# Replacements in a minibinder against a Reinekea acetyltransferase

The target was an acetyltransferase (GNAT) family protein from Reinekea.

Target sequence: MDLELVKATEEGKREIWDLFVPEMKPHVDRIWGWEDGWQINEFNRRYFKLNTSFIVFSNQKLGYVQYSLNEGDTYLNMVILGPAQQGKGLGKKVLRLIQNLQPDKPLKLRCFHVNVRALRFYEVNGFHIIESDDNFVLLQRDT

Starting binder sequence: SEVERAMARIKPKLRKNEKGEPVAYLRVGDEEIAVVLDLEKYTGYEALGAAHRELAKLYLEELRK

Predicted starting complex, target first:
């Protein structure tokens, strides 16, 4: 399957927001509570500050990623597949695609402690914990 | 640690201050404690986590009064 990343524009914001909220709101609600105004403002701030791209196969948007390419690592702020695209091994392929943006650098991300499904997914995909606090686990996959 | 246990006991609320900056806050008795989120250093949720930890420290200090 030949996945590609297509940079999201202003017109893609609503579609990406609609992917973001169902995935994140249950976890954020458990920890702090979901405040719509803050969440919308912070989402908009991140949207162009980071590299936000649709995951595309055969002109179909399967989900999105949000990342930064840093001198020492690639940092993955968000990866979300649409509900119909989950459970099909696509997440593994997306992680490889992102890491191959800088193949000589580790891939890092933070994951909520409460998001047990995501933690298991990253573990089986070769990530290990490099730091942990009450809210987050910082995970790294080596080159 | 004592701070980590305090973090588990508190659930901060969010608002904006007079400058429009996001603030995590909590009432402790008759007092209010608050921390401005550091969105220059952190991404959004990481800023919430950092503010949560700072509020836990202030919470423990307020309880000693």
């Amino acid at each position: 399957m030949d996945l590609e990343l297509v940079k999201a524009t202003e017109e893609g914001k609503r579609e990406i927001w609609d992917l973001f909220v169902p995935e994140m709101k249950p976890h954020v609600d458990r920890i702090w509570g979901w405040e719509d105004g803050w969440q919308i403002n912070e989402f908009n701030r991140r949207y162009f500050k980071l590299n936000t791209s649709f995951i595309v196969f055969s002109n179909q948007k399967l989900g999105y990623v949000q990342y930064s390419l840093n001198e020492g690592d690639t940092y993955l702020n968000m990866v979300i597949l649409g509900p119909a695209q989950q459970g099909k091994g696509l997440g593994k392929k997306v992680l490889r695609l992102i890491q191959n943006l800088q193949p000589d650098k580790p891939l890092k991300l933070r994951c909520f402690h409460v998001n047990v499904r995501a933690l298991r997914f990253y573990e089986v995909n070769g990530f290990h914990i490099i730091e942990s606090d009450d809210n987050f686990v910082l995970l790294q996959r080596d080159t | 640690s004592e701070v980590e246990r305090a973090m588990a006991r508190i659930k901060p609320k969010l608002r904006k201050n007079e400058k429009g900056e996001p603030v995590a806050y909590l009432r402790v008795g008759d007092e209010e404690i608050a921390v401005v989120l550091d969105l220059e250093k952190y991404t959004g949720y990481e800023a919430l986590g950092a503010a949560h930890r700072e509020l836990a420290k202030l919470y423990l200090e307020e309880l000693r009064k």

All structures and effects on binding described here were computed predictions, not measurements.

## L39D and E46W

In the starting design, the first parent, binder loop residue L39 lay against target R45. E46, in the binder's second helix, formed a salt bridge with target R110, hydrogen-bonded to Y75 and contacted F136. Replacing both was expected to hurt binding, and the variant could not be placed reliably. Tryptophan cannot preserve the salt bridge, a plausible cost, although L39D may also have contributed.

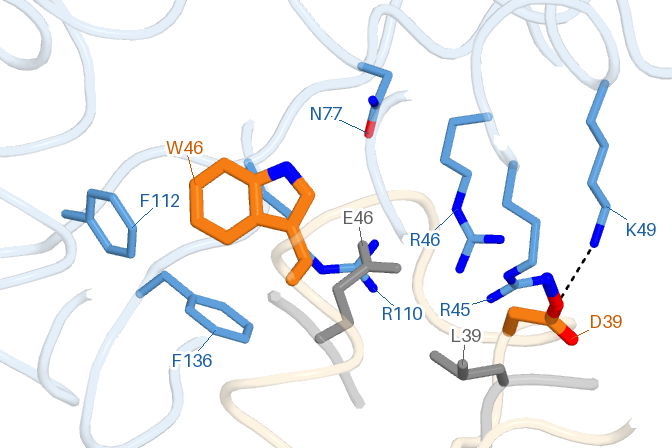
Binder replacements E46W and L39D (old side chains gray, new orange), with target residues including R45, R110 and F136 in blue. Here and below, any dashes link polar atoms that lie close in one sampled model; the text counts only contacts that most of the models share.

## K16Q and L48F

Binder K16, in the first strand, only grazed target N41, while L48 in the second helix rested on target W32 and W38. The pair was expected to hurt, and its binding mode was uncertain. A rigid phenyl ring may fit the tryptophans less well than leucine, but its effect was not isolated.

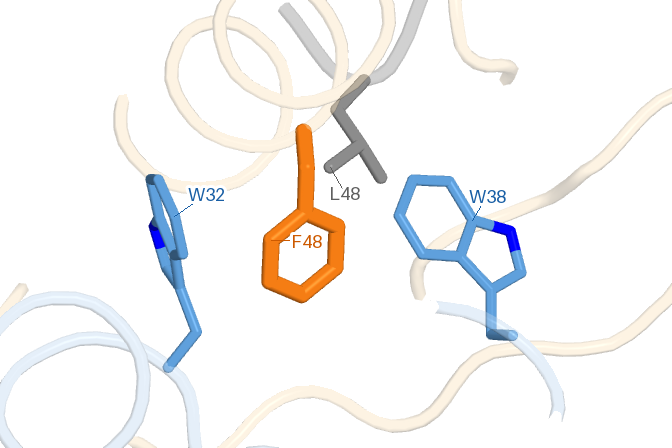
Binder L48F with target W32 and W38.

## L37R

L37, in a binder loop, made a hydrophobic contact with target W38. Arginine here was expected to hurt. No dependable complex emerged, perhaps because a long, charged side chain covered the indole ring less well than leucine.

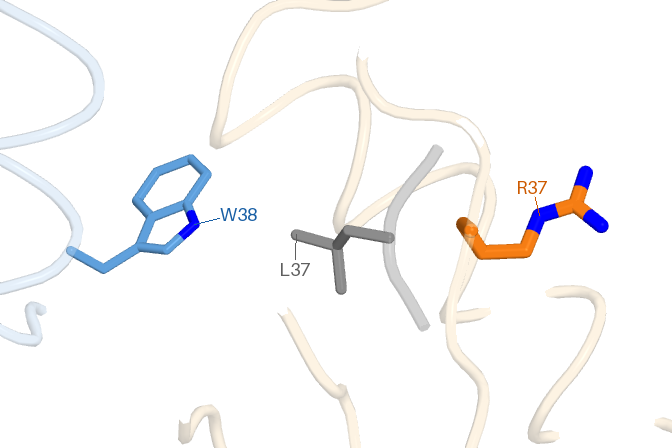
Binder L37R, overlaid on the parent's pose, with target W38.

## L39A and Y45N

This variant shortened binder L39, beside target R45, and replaced Y45 in the second helix. That tyrosine nestled among target F20, M24, V28, W32, W38, F112 and F136 and hydrogen-bonded to target Q39. Little change in binding was expected, and the parent was retained. The parent's contacts did not explain this, and because the variant's placement was unreliable, the result was weak evidence that Y45 was dispensable.

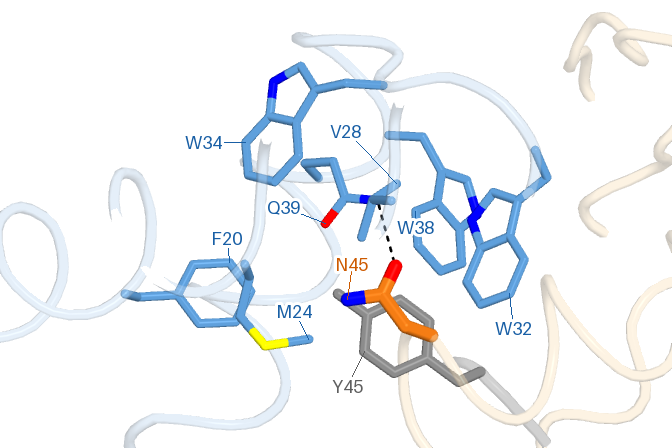
Binder Y45N with target residues including F20, M24, V28, W32 and W38.

## M7Y and Y42V

M7, in the binder's first helix, leaned on target D134, and binder Y42 brushed target R45. Together the replacements were expected to hurt. The binder's position became uncertain, leaving it unclear whether added bulk at 7 or the lost ring at 42 mattered more.

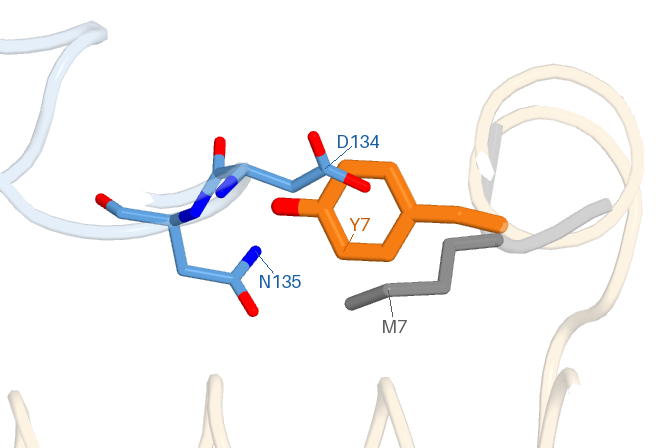
Binder M7Y, overlaid on the parent's pose, with target D134 and N135.

## K11R

Binder loop residue K11 lay along target W32 and hydrogen-bonded to the backbone of D29. Although it conserved the charge, arginine was expected to hurt. The variant had no well-defined pose, but the result suggested that lysine's shape mattered as well as its charge.

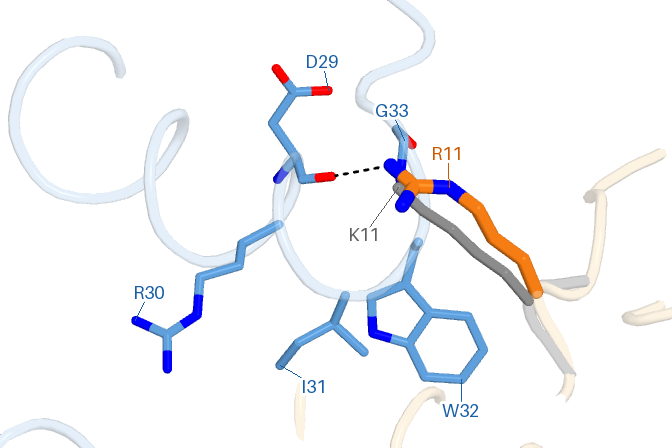
Binder K11R with target D29, R30, I31, W32 and G33.

## L14A and K16L

In the binder's first strand, L14 contacted target W38 and K16 skimmed target N41. The replacements were expected neither to help nor to hurt, and were not kept. A14 still reached W38 and L16 remained marginal to N41, so the largely preserved contacts probably accounted for the tolerance.

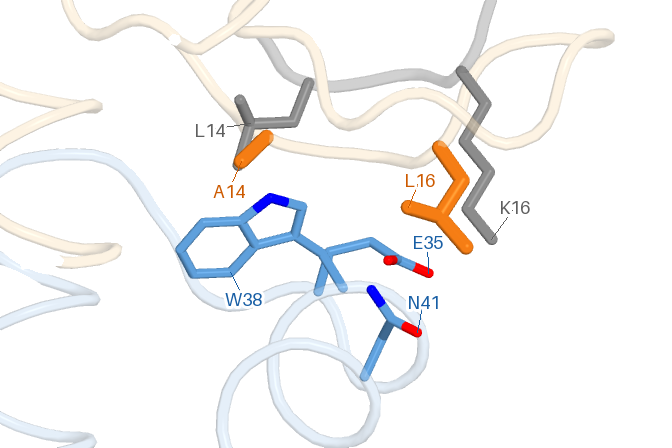
Binder L14A and K16L with target E35, W38 and N41.

## E4K and L48F

E4, in the binder's first helix, sat near the like-charged target D134, and binder L48 lay against target W32 and W38. This combination was expected to hurt, and it yielded no trustworthy placement. Lysine should have relieved the repulsion, so suspicion fell on L48F, shared with an earlier unfavorable variant but never tested alone.

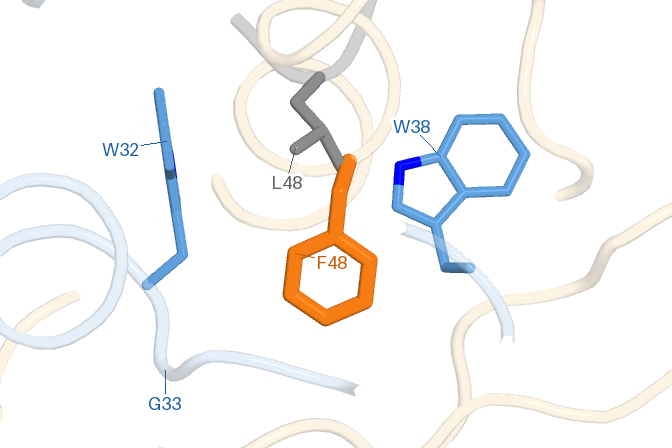
Binder L48F with target W32, G33 and W38.

## L14S and E46S

Serines replaced binder L14, which touched target W38, and binder E46, which engaged target Y75, R110 and F136. The changes were expected to hurt, and the complex was poorly defined. Since alanine had been tolerated at 14, losing the glutamate's charge and reach was the likelier cause, though serine's polarity at 14 could also have counted.

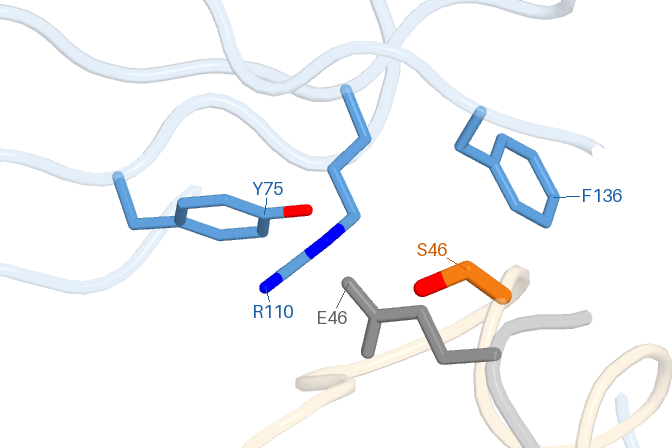
Binder E46S with target Y75, R110 and F136.

## L14M and P22S

Binder L14 rested on target W38, which P22 in the binder's second strand scarcely reached. These replacements were expected to help, and the variant became the parent. M14 maintained the contact, while S22 both pressed against W38 and hydrogen-bonded to it; binder Y45 no longer touched that residue. The added hydrogen bond offered a reasonable explanation, but the two replacements were not separated.

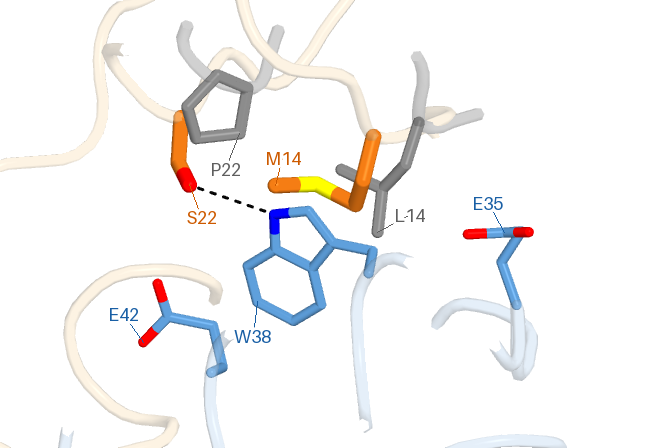
Binder P22S and L14M with target E35, W38 and E42.

## L39Q

In the new parent, binder L39 contacted target R45 and made a backbone hydrogen bond to target K49. Glutamine was expected to help greatly and was carried forward. It kept those interactions and added a hydrogen bond to target E42, while binder T43 gained a backbone hydrogen bond to target R45. A long, neutral amide seemed well suited to this mixed-charge surface, where it could lie along the arginine and donate to the glutamate.

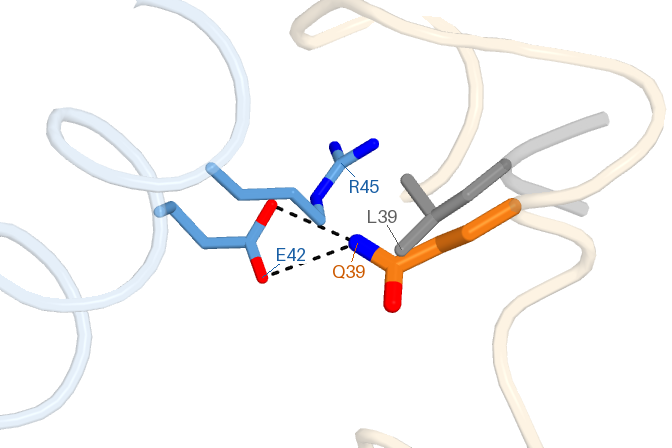
Binder L39Q with target E42 and R45.

## K11R and R53M

Binder K11 now hydrogen-bonded to the backbones of target D29 and R30 and lay on W32. R53, in the binder's second helix, formed a salt bridge with target D134. Changing both was expected to hurt. R11 retained only the bond to R30, and M53 found no stable partner. Either loss could have mattered, and K11R had already been unfavorable alone.

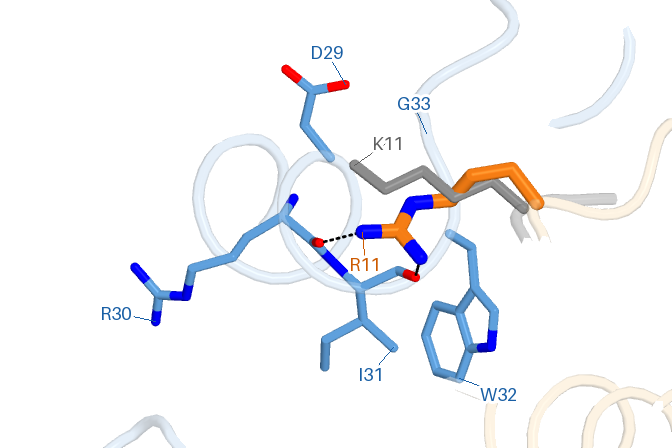
Binder K11R with target D29, R30, I31, W32 and G33.

## H52N and R53N

In the binder's second helix, H52 packed against and hydrogen-bonded to target W32, next to the bridge from R53 to target D134. Two asparagines were expected to hurt severely. N52 touched W32 without the hydrogen bond, and N53 hardly reached target D134 or N135. Contacts also shifted elsewhere: binder P12, S22 and Q39 lost packing, while M14 and Y45 gained some. The shorter, neutral side chains probably could not sustain the original polar interactions.

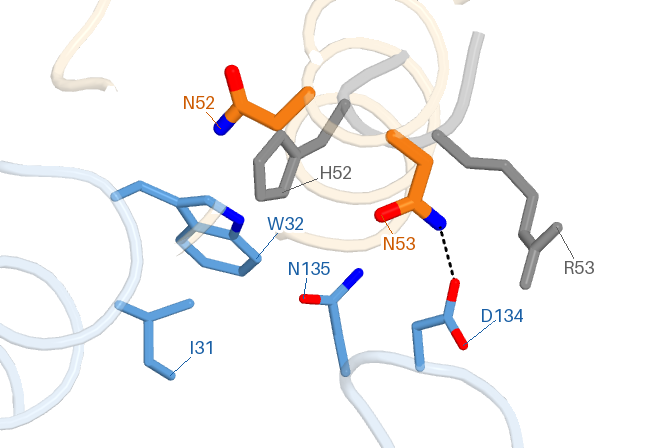
Binder H52N and R53N with target I31, W32, D134 and N135.

## Q39G and G49L

Binder Q39 engaged target E42, R45 and K49, whereas G49 in the binder's second helix made only glancing contact with target W32 and N135. The variant was expected to hurt substantially and had no credible pose. Glycine removed the amide that had reached E42, and leucine may have crowded the helix against the target; their shares were unresolved.

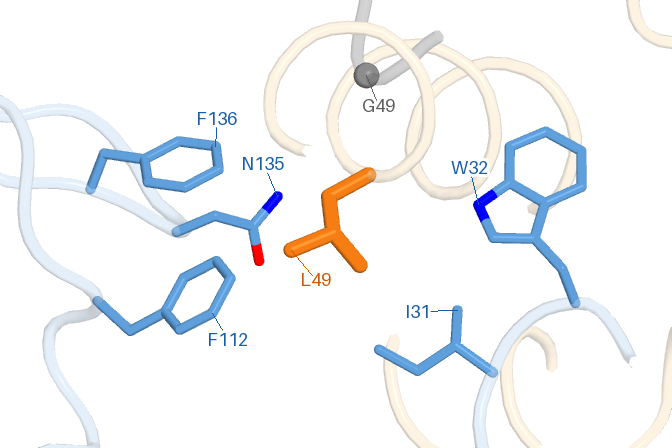
Binder G49L with target I31, W32, F112, N135 and F136.

## T43D and H52W

Binder loop residue T43 touched target R46, K49 and L50 and made a backbone hydrogen bond to target R45. Binder H52 was hydrogen-bonded to target W32. Replacing them was expected to hurt markedly. D43 formed salt bridges with target R45 and K49, but lost threonine's packing and approached the like-charged target E42. W52 contacted W32 without a hydrogen bond, and binder K11, P12 and S22 lost their packing on the target's tryptophans. The new salt bridges apparently could not offset these losses.

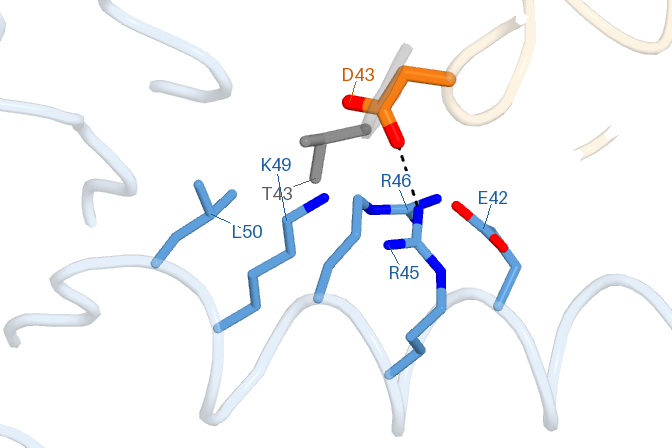
Binder T43D with target E42, R45, R46, K49 and L50.

## K11N

Binder K11 ran past target W32 to the backbones of D29 and R30. Asparagine was expected to hurt, and it made only a faint contact with target I31. Taken with K11R, this suggested that the site suited lysine's long, slender chain and terminal amine.

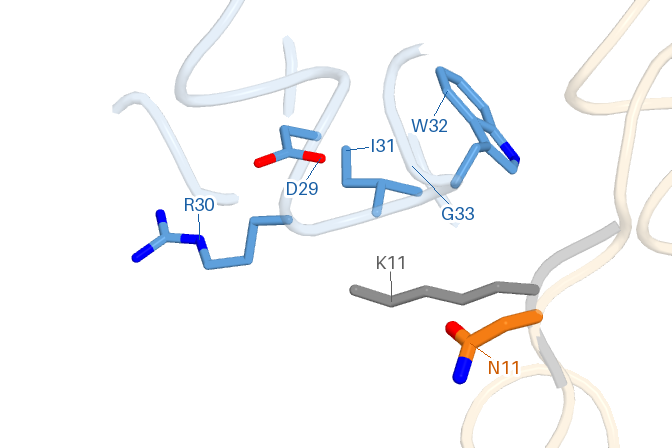
Binder K11N with target D29, R30, I31, W32 and G33.

## I33V and G49S

I33, in the binder's third strand, had no persistent target contact, and binder G49 lightly touched target W32 and N135. The pair was expected to help and was adopted. V33 also lacked a steady contact, whereas S49 hydrogen-bonded to target N135 and packed against N135 and F136. A small hydroxyl side chain probably filled available space, although an indirect effect of I33V could not be excluded.

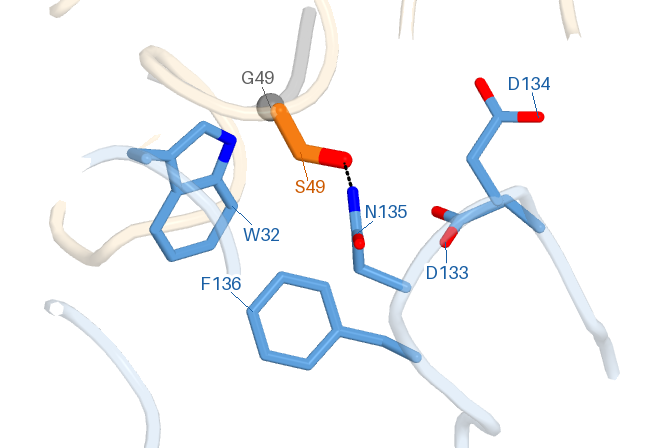
Binder G49S with target W32, D133, D134, N135 and F136.

## Resulting design

The best design combined L14M, P22S, I33V, L39Q and G49S. It had a confidently modelled interface and was predicted to bind far better than the starting design.

Final binder sequence: SEVERAMARIKPKMRKNEKGESVAYLRVGDEEVAVVLDQEKYTGYEALSAAHRELAKLYLEELRK

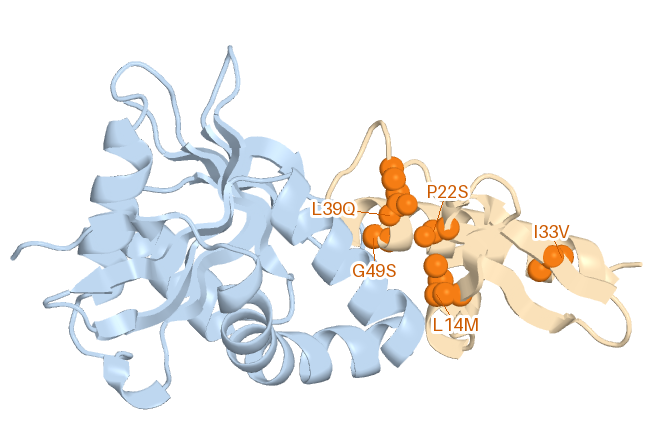
The final complex, with the target pale blue, the binder pale orange and side chains differing from the start as orange spheres.

## What the predictions favored

The modelled interface centered on target W32 and W38. Binder K11, P12 and H52 covered W32, while M14, S22 and L37 covered W38, and L48 touched both. The predictions favored keeping leucine at 37 and, less certainly, at 48, with hydrogen-bonding partners for the tryptophans at 22 and 52. Binder Y45 occupied the neighboring hydrophobic patch, although the need for its ring was not established.

Around this center, the predictions favored specific polar side chains. The clearest gain came from glutamine at binder position 39, facing target E42. Lysine was preferred at 11 for the backbone of target D29. Evidence from paired replacements supported glutamate at 46 for target R110 and Y75, arginine at 53 for target D134, serine at 49 for target N135, and threonine at 43 against target R46 and L50.

The predictions argued against arginine or asparagine at binder position 11 and arginine at 37. Bulkier residues at 7, 46, 48, 49 and 52 and aspartate at 39 or 43 appeared only in unfavorable pairs, and so warranted caution without being individually ruled out.